User: Which surface of the DUF427 domain-containing protein does this nanobody cover?

Target: MKAVWKGATLAESEKTAVVENNHYFPPDSINKEYFRGSDKHTICPWKGKASYYHIIVGDQLNADAAWYYPAPKKAAAHIKNYLAFWHGVEVRE

Starting nanobody: QLQLVESGGGLVQAGGSMRLSCAASRNIDDLLTGWHRQAPGKQRELVAKIDNIIEDYADSVKGRFTISRDNTKNTVYLQMNSLKVEDTAVYYCAARELVTDDLYWGQGTQVTVSS

Predicted starting complex, target first:
């Protein structure tokens, strides 16, 4: 699986977890150079509190385009620190 | 409760290097940890932060400062290279609990960069 935006490979892994039709990438599979911290958080009732990263490719910003669960609830423990993508990030084989 | 204790500050000449340490009173695996600084007459500002996934830096320190942590020692580090007089400040260790959003501060350590 690859996560791609503006021609950049953001993450690549054969060991993604699929939860609610989202591919969650292991934290060691990302290209850190494209990621920046975000202050955005959301609450999922069963996964817990999601945190977000911005994606930057060159001078182009995709705000809050990745989310992850740094301290998930028990039912989502298997995706702790795994990253999922939205906002036009292509996830493909 | 979480206690944070900074060490490693002091006086250094411009262009020099210094390493700060922050010892946490408990495990830091589930914390967002980092460094802030406050220069005289200015507001406290973020310098760098680190979680289990990425490191993030203020633009003013990118390429000169490196944040790291050793979770086995419950310790966060800030390696400061190519120091400038403008880096003179009190440096504070900070940690945020990811579940509760509770924020904890150390007492600060003075860094003084002389020309």
């Amino acid at each position: 699986m690859k996560a791609v935006w503006k021609g950049a490979t953001l993450a690549e892994s054969e060991k993604t977890a699929v939860v609610e039709n989202n591919h969650y990438f292991p934290p060691d599979s990302i290209n850190k150079e494209y990621f920046r911290g975000s202050d955005k958080h959301t609450i999922c009732p069963w996964k817990g509190k999601a945190s977000y990263y911005h994606i930057i490719v060159g001078d182009q910003l995709n705000a809050d385009a990745a989310w992850y669960y740094p301290a998930p609830k028990k039912a989502a423990a298997h995706i702790k620190n795994y990253l999922a993508f939205w906002h036009g990030v292509e996830v493909r084989e | 409760q979480l206690q944070l204790v900074e060490s490693g500050g002091g006086l250094v000449q411009a262009g020099g290097s210094m390493r700060l340490s922050c010892a946490a009173s408990r495990n830091i695996d589930d914390l967002l940890t980092g460094w802030h600084r406050q220069a005289p007459g200015k507001q406290r500002e973020l310098v760098a932060k680190i979680d289990n996934i990425i490191e993030d830096y203020a633009d003013s320190v990118k390429g000169r400062f490196t944040i790291s942590r050793d979770n086995t020692k419950n310790t966060v580090y800030l390696q400061m290279n190519s120091l400038k007089v403008e880096d003179t400040a009190v440096y504070y260790c900070a940690a945020r609990e990811l579940v509760t959003d509770d924020l904890y501060w150390g007492q600060g350590t003075q860094v003084t960069v002389s020309s």

Reply: It covers a patch of strands and loops around the target's Phe35, Tyr53 and Tyr68, bordered by positively charged Lys32, Arg36, Lys49 and Lys80. The binder's CDR2 loop lies across the aromatic residues, while CDR1 reaches target Lys80 and CDR3 meets target Lys49 and Pro70. Numbering runs sequentially along each chain, without an antibody scheme. All structures and binding outcomes here are computed, not measured.

User: What do D51L and I54V do together in the first round?

Reply: They make the nanobody far less likely to bind, by the model. In the starting CDR2, Asp51 hydrogen-bonds to target Tyr53 and Tyr68, and Ile54 rests against target Phe35, Arg36 and Tyr53. The variant cannot be placed reliably, and the two mutations' effects cannot be separated. The start remains the parent sequence, the best so far, on which the next round builds.

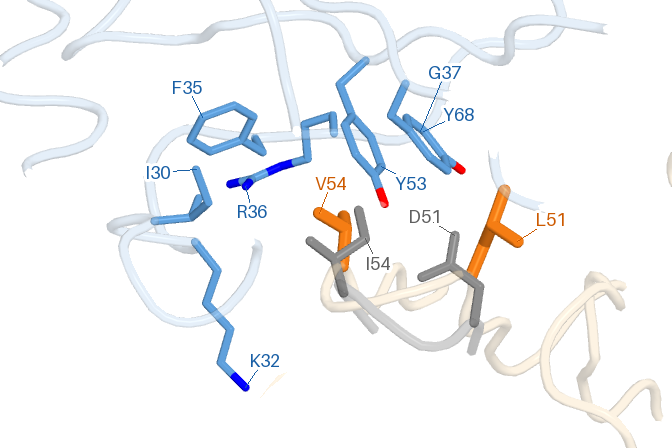
D51L and I54V are shown near target Phe35, Arg36, Tyr53 and Tyr68, with old side chains gray, new ones orange and target residues blue. Dashes in these pictures mark polar contacts in a single prediction; some don't hold up in repeat predictions, and the text doesn't count them.

User: What about I53F?

Reply: Predicted binding is far less likely, so the parent sequence stays. The binder's Ile53, in CDR2, nestles against target Tyr53, Tyr68 and Asn81. With phenylalanine, no dependable arrangement emerges, perhaps because the rigid ring is too large for that space.

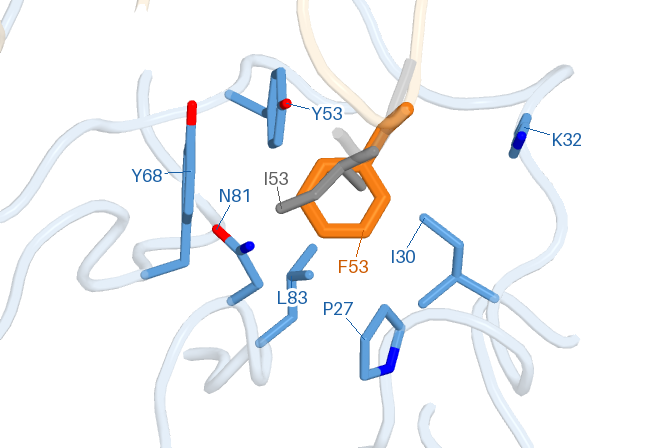
I53F is shown among target Pro27, Tyr53, Tyr68 and Asn81.

User: And D51M with D56Y?

Reply: The model rates this pair far less likely to bind, and it is dropped. Methionine cannot reproduce binder Asp51's hydrogen bonds to the target tyrosines, while the other mutation replaces a CDR2 aspartate bonded to the backbone of target Gly37. Either could matter, and the new contacts are too uncertain to read.

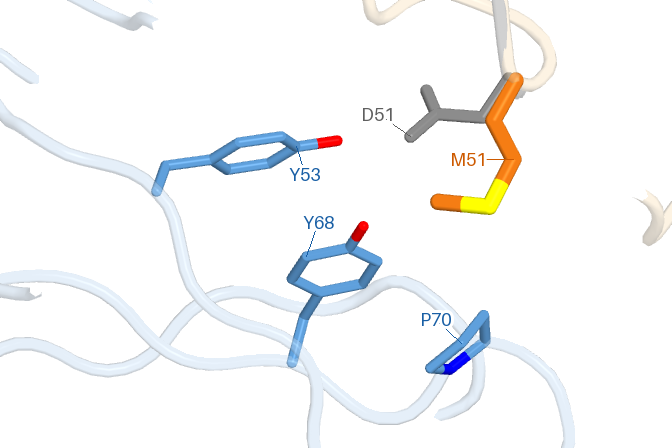
D51M, overlaid on the earlier complex, appears beside target Tyr53, Tyr68 and Pro70.

User: How does T33M fare in CDR1?

Reply: It is more likely to bind, by the model, and becomes the parent sequence. Neither threonine nor methionine touches the target consistently, so the contacts do not explain the gain.

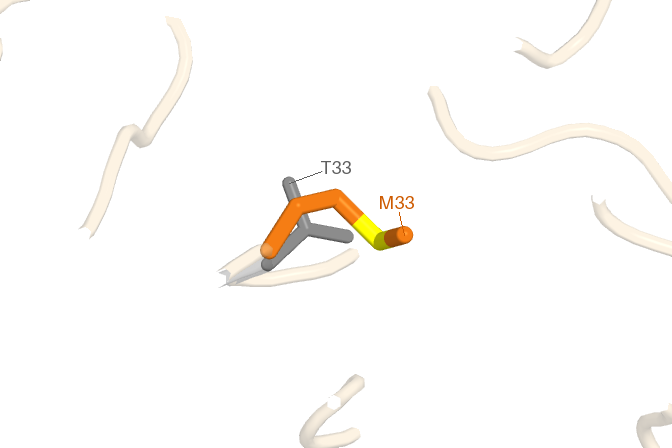
T33M is shown with no target residue close enough to draw.

User: What does L98F do in CDR3?

Reply: It raises the predicted likelihood of binding and is kept. Both residues lie against target Pro70 and bond through their backbone to target Lys49. An aromatic face may suit the proline ring better. Elsewhere, binder Asp56 gains contact with target Arg36.

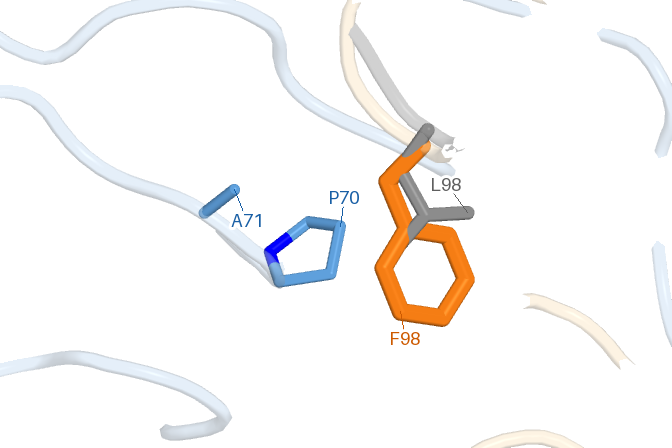
L98F appears beside target Pro70 and Ala71.

User: What about L32E with D56E?

Reply: Binding becomes more likely in the model, and both join the parent sequence. Binder position 32, in CDR1, has no lasting target contact before or after. Binder Glu56 keeps the hydrogen bond to target Gly37 but no longer leans on Arg36. Binder Ile53 loses contact with target Leu83, and framework Lys62 is no longer near target Arg36. Separating those positive charges may help, but neither mutation can be credited alone.

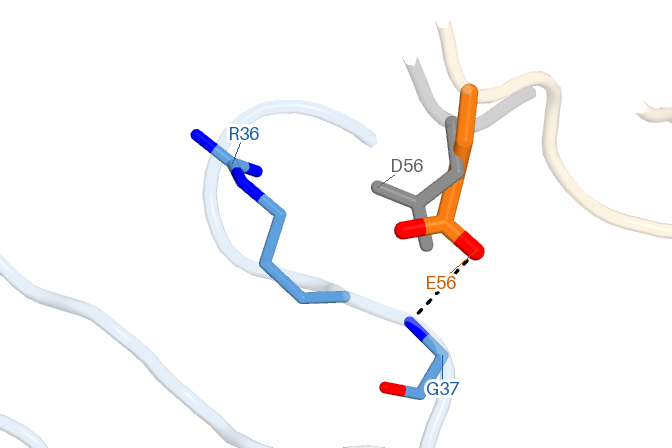
D56E is shown with target Arg36 and Gly37.

User: And N52H in CDR2?

Reply: This variant is less likely to bind, by the model, and is set aside. Binder Asn52 only grazes target Asn81, whereas histidine presses against it. The added contact brings no predicted benefit, for reasons that are unclear.

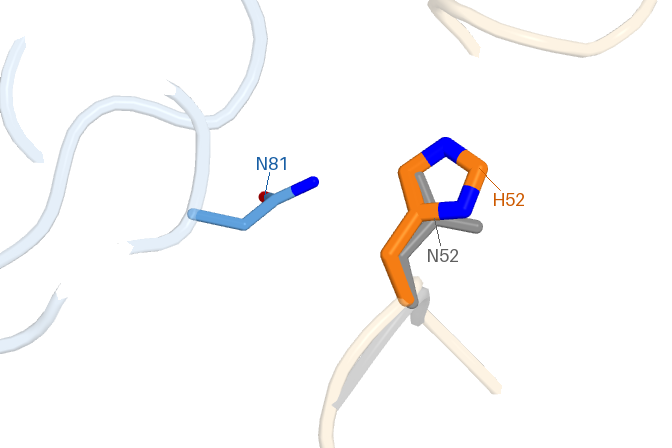
N52H appears next to target Asn81.

User: What happens with I53L?

Reply: The computed likelihood of binding falls, so isoleucine stays. Leucine retains the backbone hydrogen bond to target Lys32 and contact with both target tyrosines, but trades Asn81 for Pro27 and Leu83. Since the two side chains are the same size, shape probably matters here.

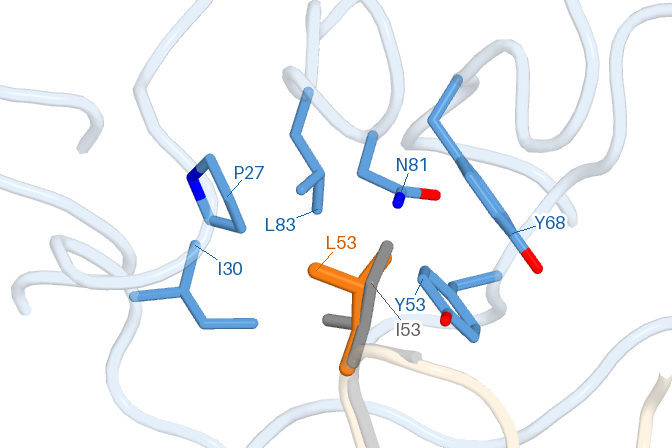
I53L is shown among target Pro27, Tyr53, Tyr68, Asn81 and Leu83.

User: And I53R?

Reply: Arginine leaves the nanobody far less likely to bind, by the model, and is rejected. No trustworthy placement emerges. A long, charged side chain plausibly fits poorly in the largely nonpolar space that isoleucine fills.

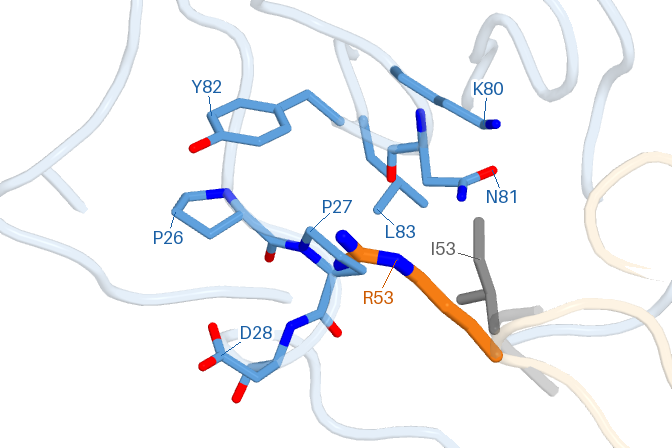
I53R, overlaid on the earlier complex, appears near target Pro27, Asn81 and Leu83.

User: What does going back with F98L do?

Reply: It makes predicted binding less likely, so the parent sequence keeps Phe98. Leucine still meets target Pro70, but the salt bridge from binder Asp30 to target Lys80 disappears. The result agrees with the earlier comparison of these two side chains.

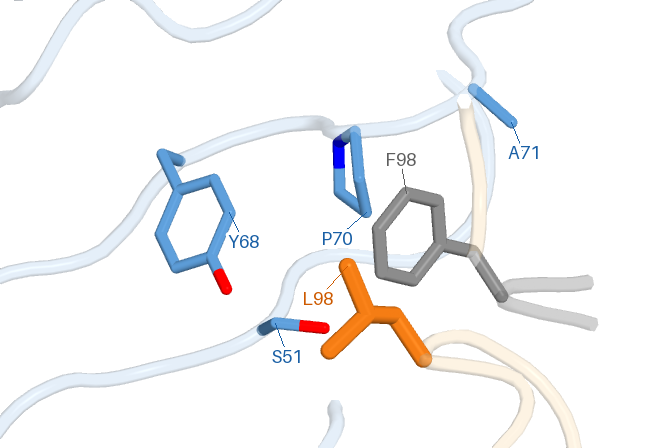
F98L is shown with target Ser51, Tyr68, Pro70 and Ala71.

User: How about I54F?

Reply: By the model, it is far less likely to bind, and it is not kept. Phenylalanine still touches target Lys32, Phe35 and Tyr53, but exchanges Arg36 for Ile30. Binder Ile53 also loses contact with target Tyr53, suggesting that the ring disturbs its neighbour's fit.

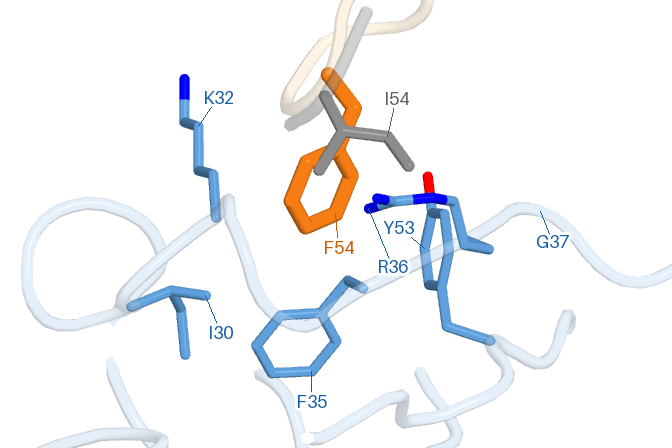
I54F appears among target Ile30, Lys32, Phe35, Arg36 and Tyr53.

User: What does D51F do by itself?

Reply: Binding is predicted to be far less likely, so aspartate stays. The hydrogen bonds to target Tyr53 and Tyr68 need a polar partner, which phenylalanine cannot supply, and the complex becomes uncertain. Added bulk may contribute too.

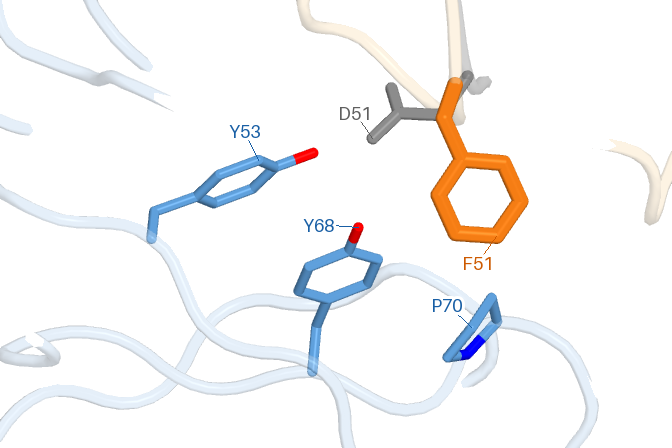
D51F is shown beside target Tyr53, Tyr68 and Pro70.

User: And I53V with F98Y?

Reply: The pair is less likely to bind, by the model, and neither is retained. Valine, like leucine, gives up target Asn81 for Pro27 and Leu83, while binder Asn52 takes up contact with that asparagine. Binder Tyr98 stays on target Pro70 and makes a backbone hydrogen bond to target Lys49. Either mutation could account for the decline.

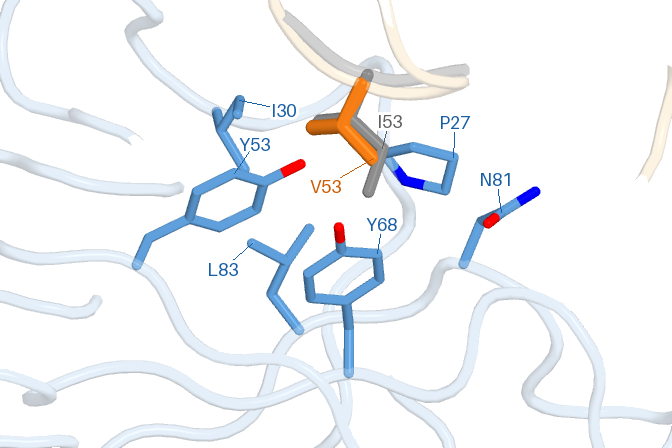
I53V appears among target Pro27, Tyr53, Tyr68, Asn81 and Leu83.

User: What about V99G in CDR3?

Reply: The model makes it far less likely to bind, and valine stays. This position's backbone hydrogen bond moves from target Lys49 to His41. CDR2 gains some contacts, but binder Asp30 and Asp101 lose their salt bridges to target Lys80 and Lys49, respectively. Glycine's flexibility may let the loop shift.

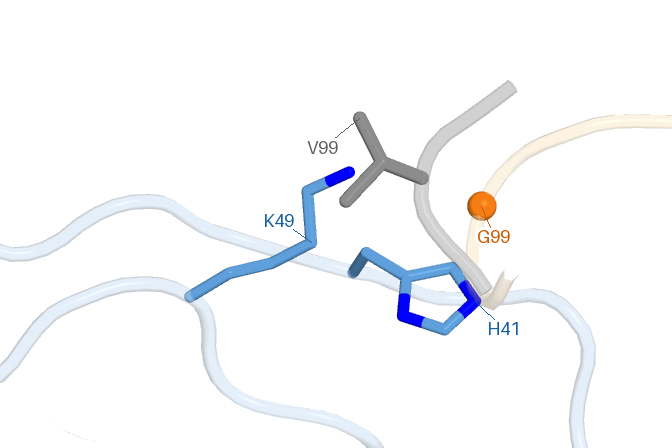
V99G is shown near target His41 and Lys49, with the old binder overlaid on the new complex.

User: How does L31Y fare in CDR1?

Reply: The nanobody is more likely to bind, by the model, and Tyr31 enters the parent sequence. Neither residue holds a persistent contact with the target. An effect on loop shape is possible, but the contacts offer no explanation.

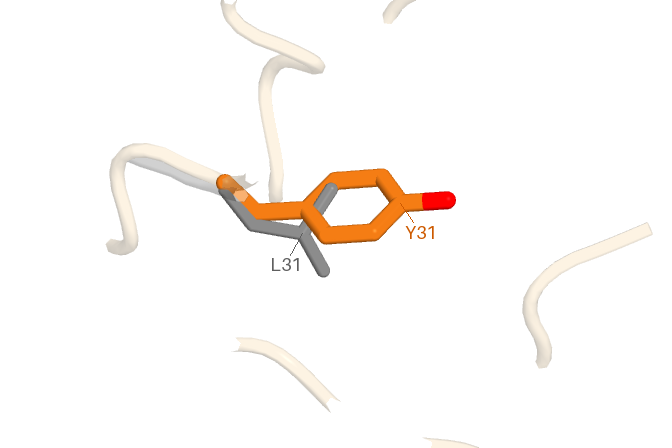
L31Y is shown with no target residue within drawing range.

User: And D51W?

Reply: Tryptophan makes computed binding far less likely and is discarded. The variant has no well-defined position on the target. Its large ring probably cannot stand in for a small carboxylate accepting hydrogen bonds from target Tyr53 and Tyr68.

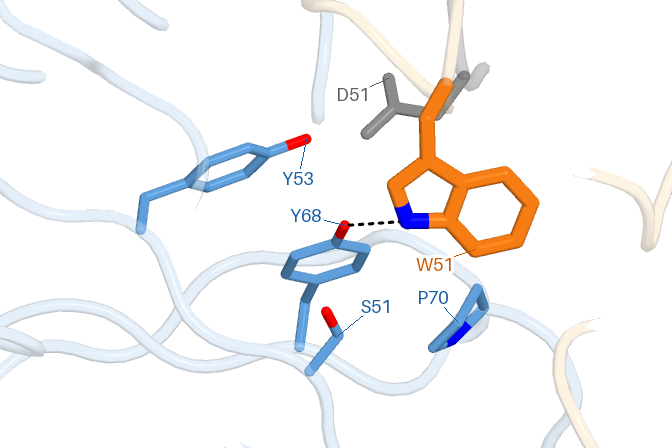
D51W appears beside target Ser51, Tyr53, Tyr68 and Pro70.

User: What does I53R do in the current parent sequence?

Reply: It is again far less likely to bind, by the model, and is dropped. Isoleucine here touches target Pro27, Tyr53, Tyr68 and Asn81, while the arginine variant cannot be located with confidence. Binder Tyr31 does not appear to offset the mismatch.

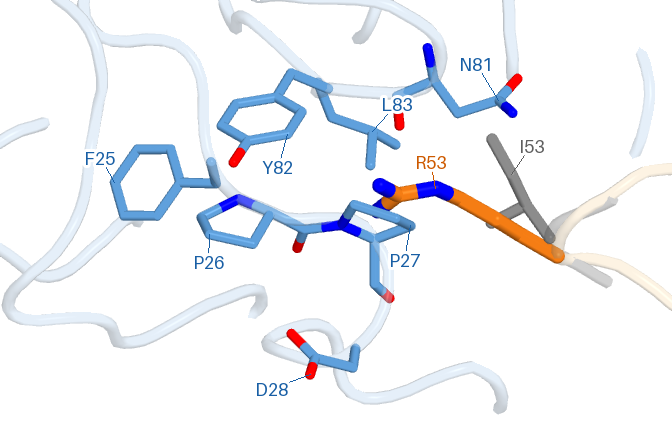
I53R, overlaid on the earlier complex, is shown near target Phe25, Pro27, Asn81 and Leu83.

User: What about I53Y?

Reply: The predicted likelihood of binding drops steeply, leaving the parent sequence unchanged. The new tyrosine adds contacts with target Ile30 and Leu83 and a hydrogen bond to the backbone of target Asn81. However, target Lys32 loses both its bond to this position's backbone and its salt bridge with binder Glu55. Fitting the ring in seems to cost more than it gains.

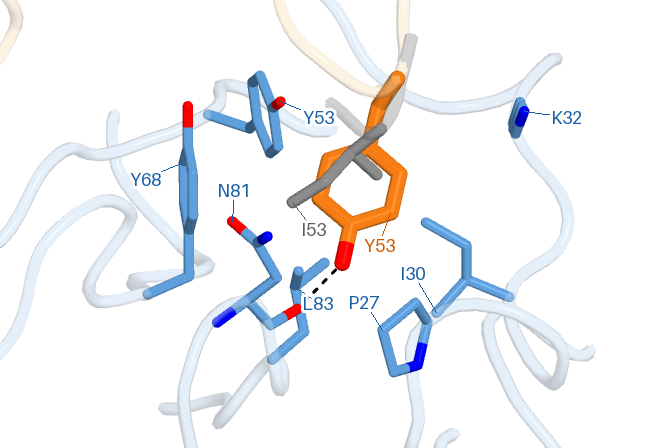
I53Y appears among target Ile30, Lys32, Tyr53, Tyr68 and Asn81.

User: And I53Y together with E56Q?

Reply: This too is far less likely to bind, by the model, and is not kept. The tyrosine makes the same trades, and binder Gln56 only brushes target Gly37, where glutamate forms a hydrogen bond. Binder Asn52 gains a bond to target Asn81, but binder Ile54 loses target Lys32 and binder Val99 loses its bond to target Lys49. Since I53Y alone fares poorly, the effect of E56Q is unclear.

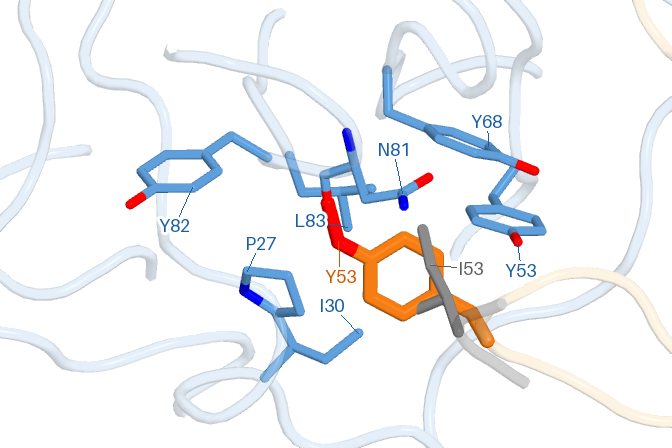
I53Y is shown with target Pro27, Tyr53, Tyr68, Asn81 and Leu83.

User: Which design ranks highest overall?

Reply: The one carrying L31Y, L32E, T33M, D56E and L98F. By the model, it is far more likely to bind than the start, and its interface is predicted with confidence.

Final nanobody: QLQLVESGGGLVQAGGSMRLSCAASRNIDDYEMGWHRQAPGKQRELVAKIDNIIEEYADSVKGRFTISRDNTKNTVYLQMNSLKVEDTAVYYCAAREFVTDDLYWGQGTQVTVSS

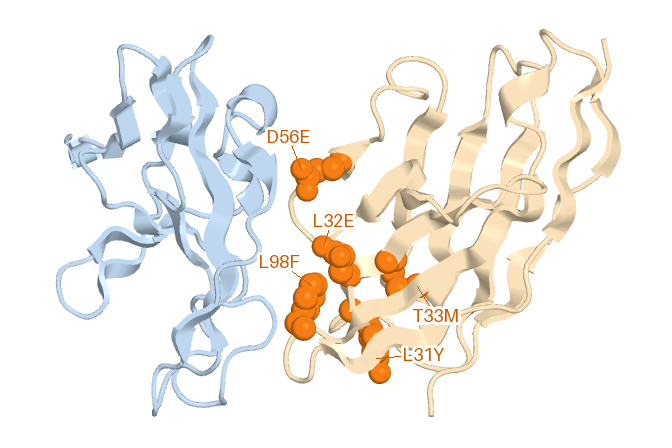
The whole final complex shows the target in pale blue and the binder in pale orange, with side chains that differ from the start as orange spheres.

User: What does this target want from a binder?

Reply: The predictions favor a closely fitted CDR2: a small, acidic Asp51 bonding to target Tyr53 and Tyr68, with compact, branched Ile53 and Ile54 against the aromatic patch. Around it, acidic binder residues meet the target's lysines, with Asp29 and Asp30 at Lys80, Glu55 at Lys32 and Asp101 at Lys49. Binder Glu56 reaches the backbone of target Gly37. In CDR3, they favor aromatic Phe98 over leucine against target Pro70, and Val99 with its backbone bonded to target Lys49. The binder's Tyr31 and Met33 help without steady contact, while its Glu32 and Glu56 are supported only as a pair.

The predictions argue against bulky nonpolar residues at binder position 51, rings or arginine at 53, phenylalanine at 54 and glycine at 99. Extra contacts are a poor guide on this surface, especially when they come at the expense of the surrounding salt bridges.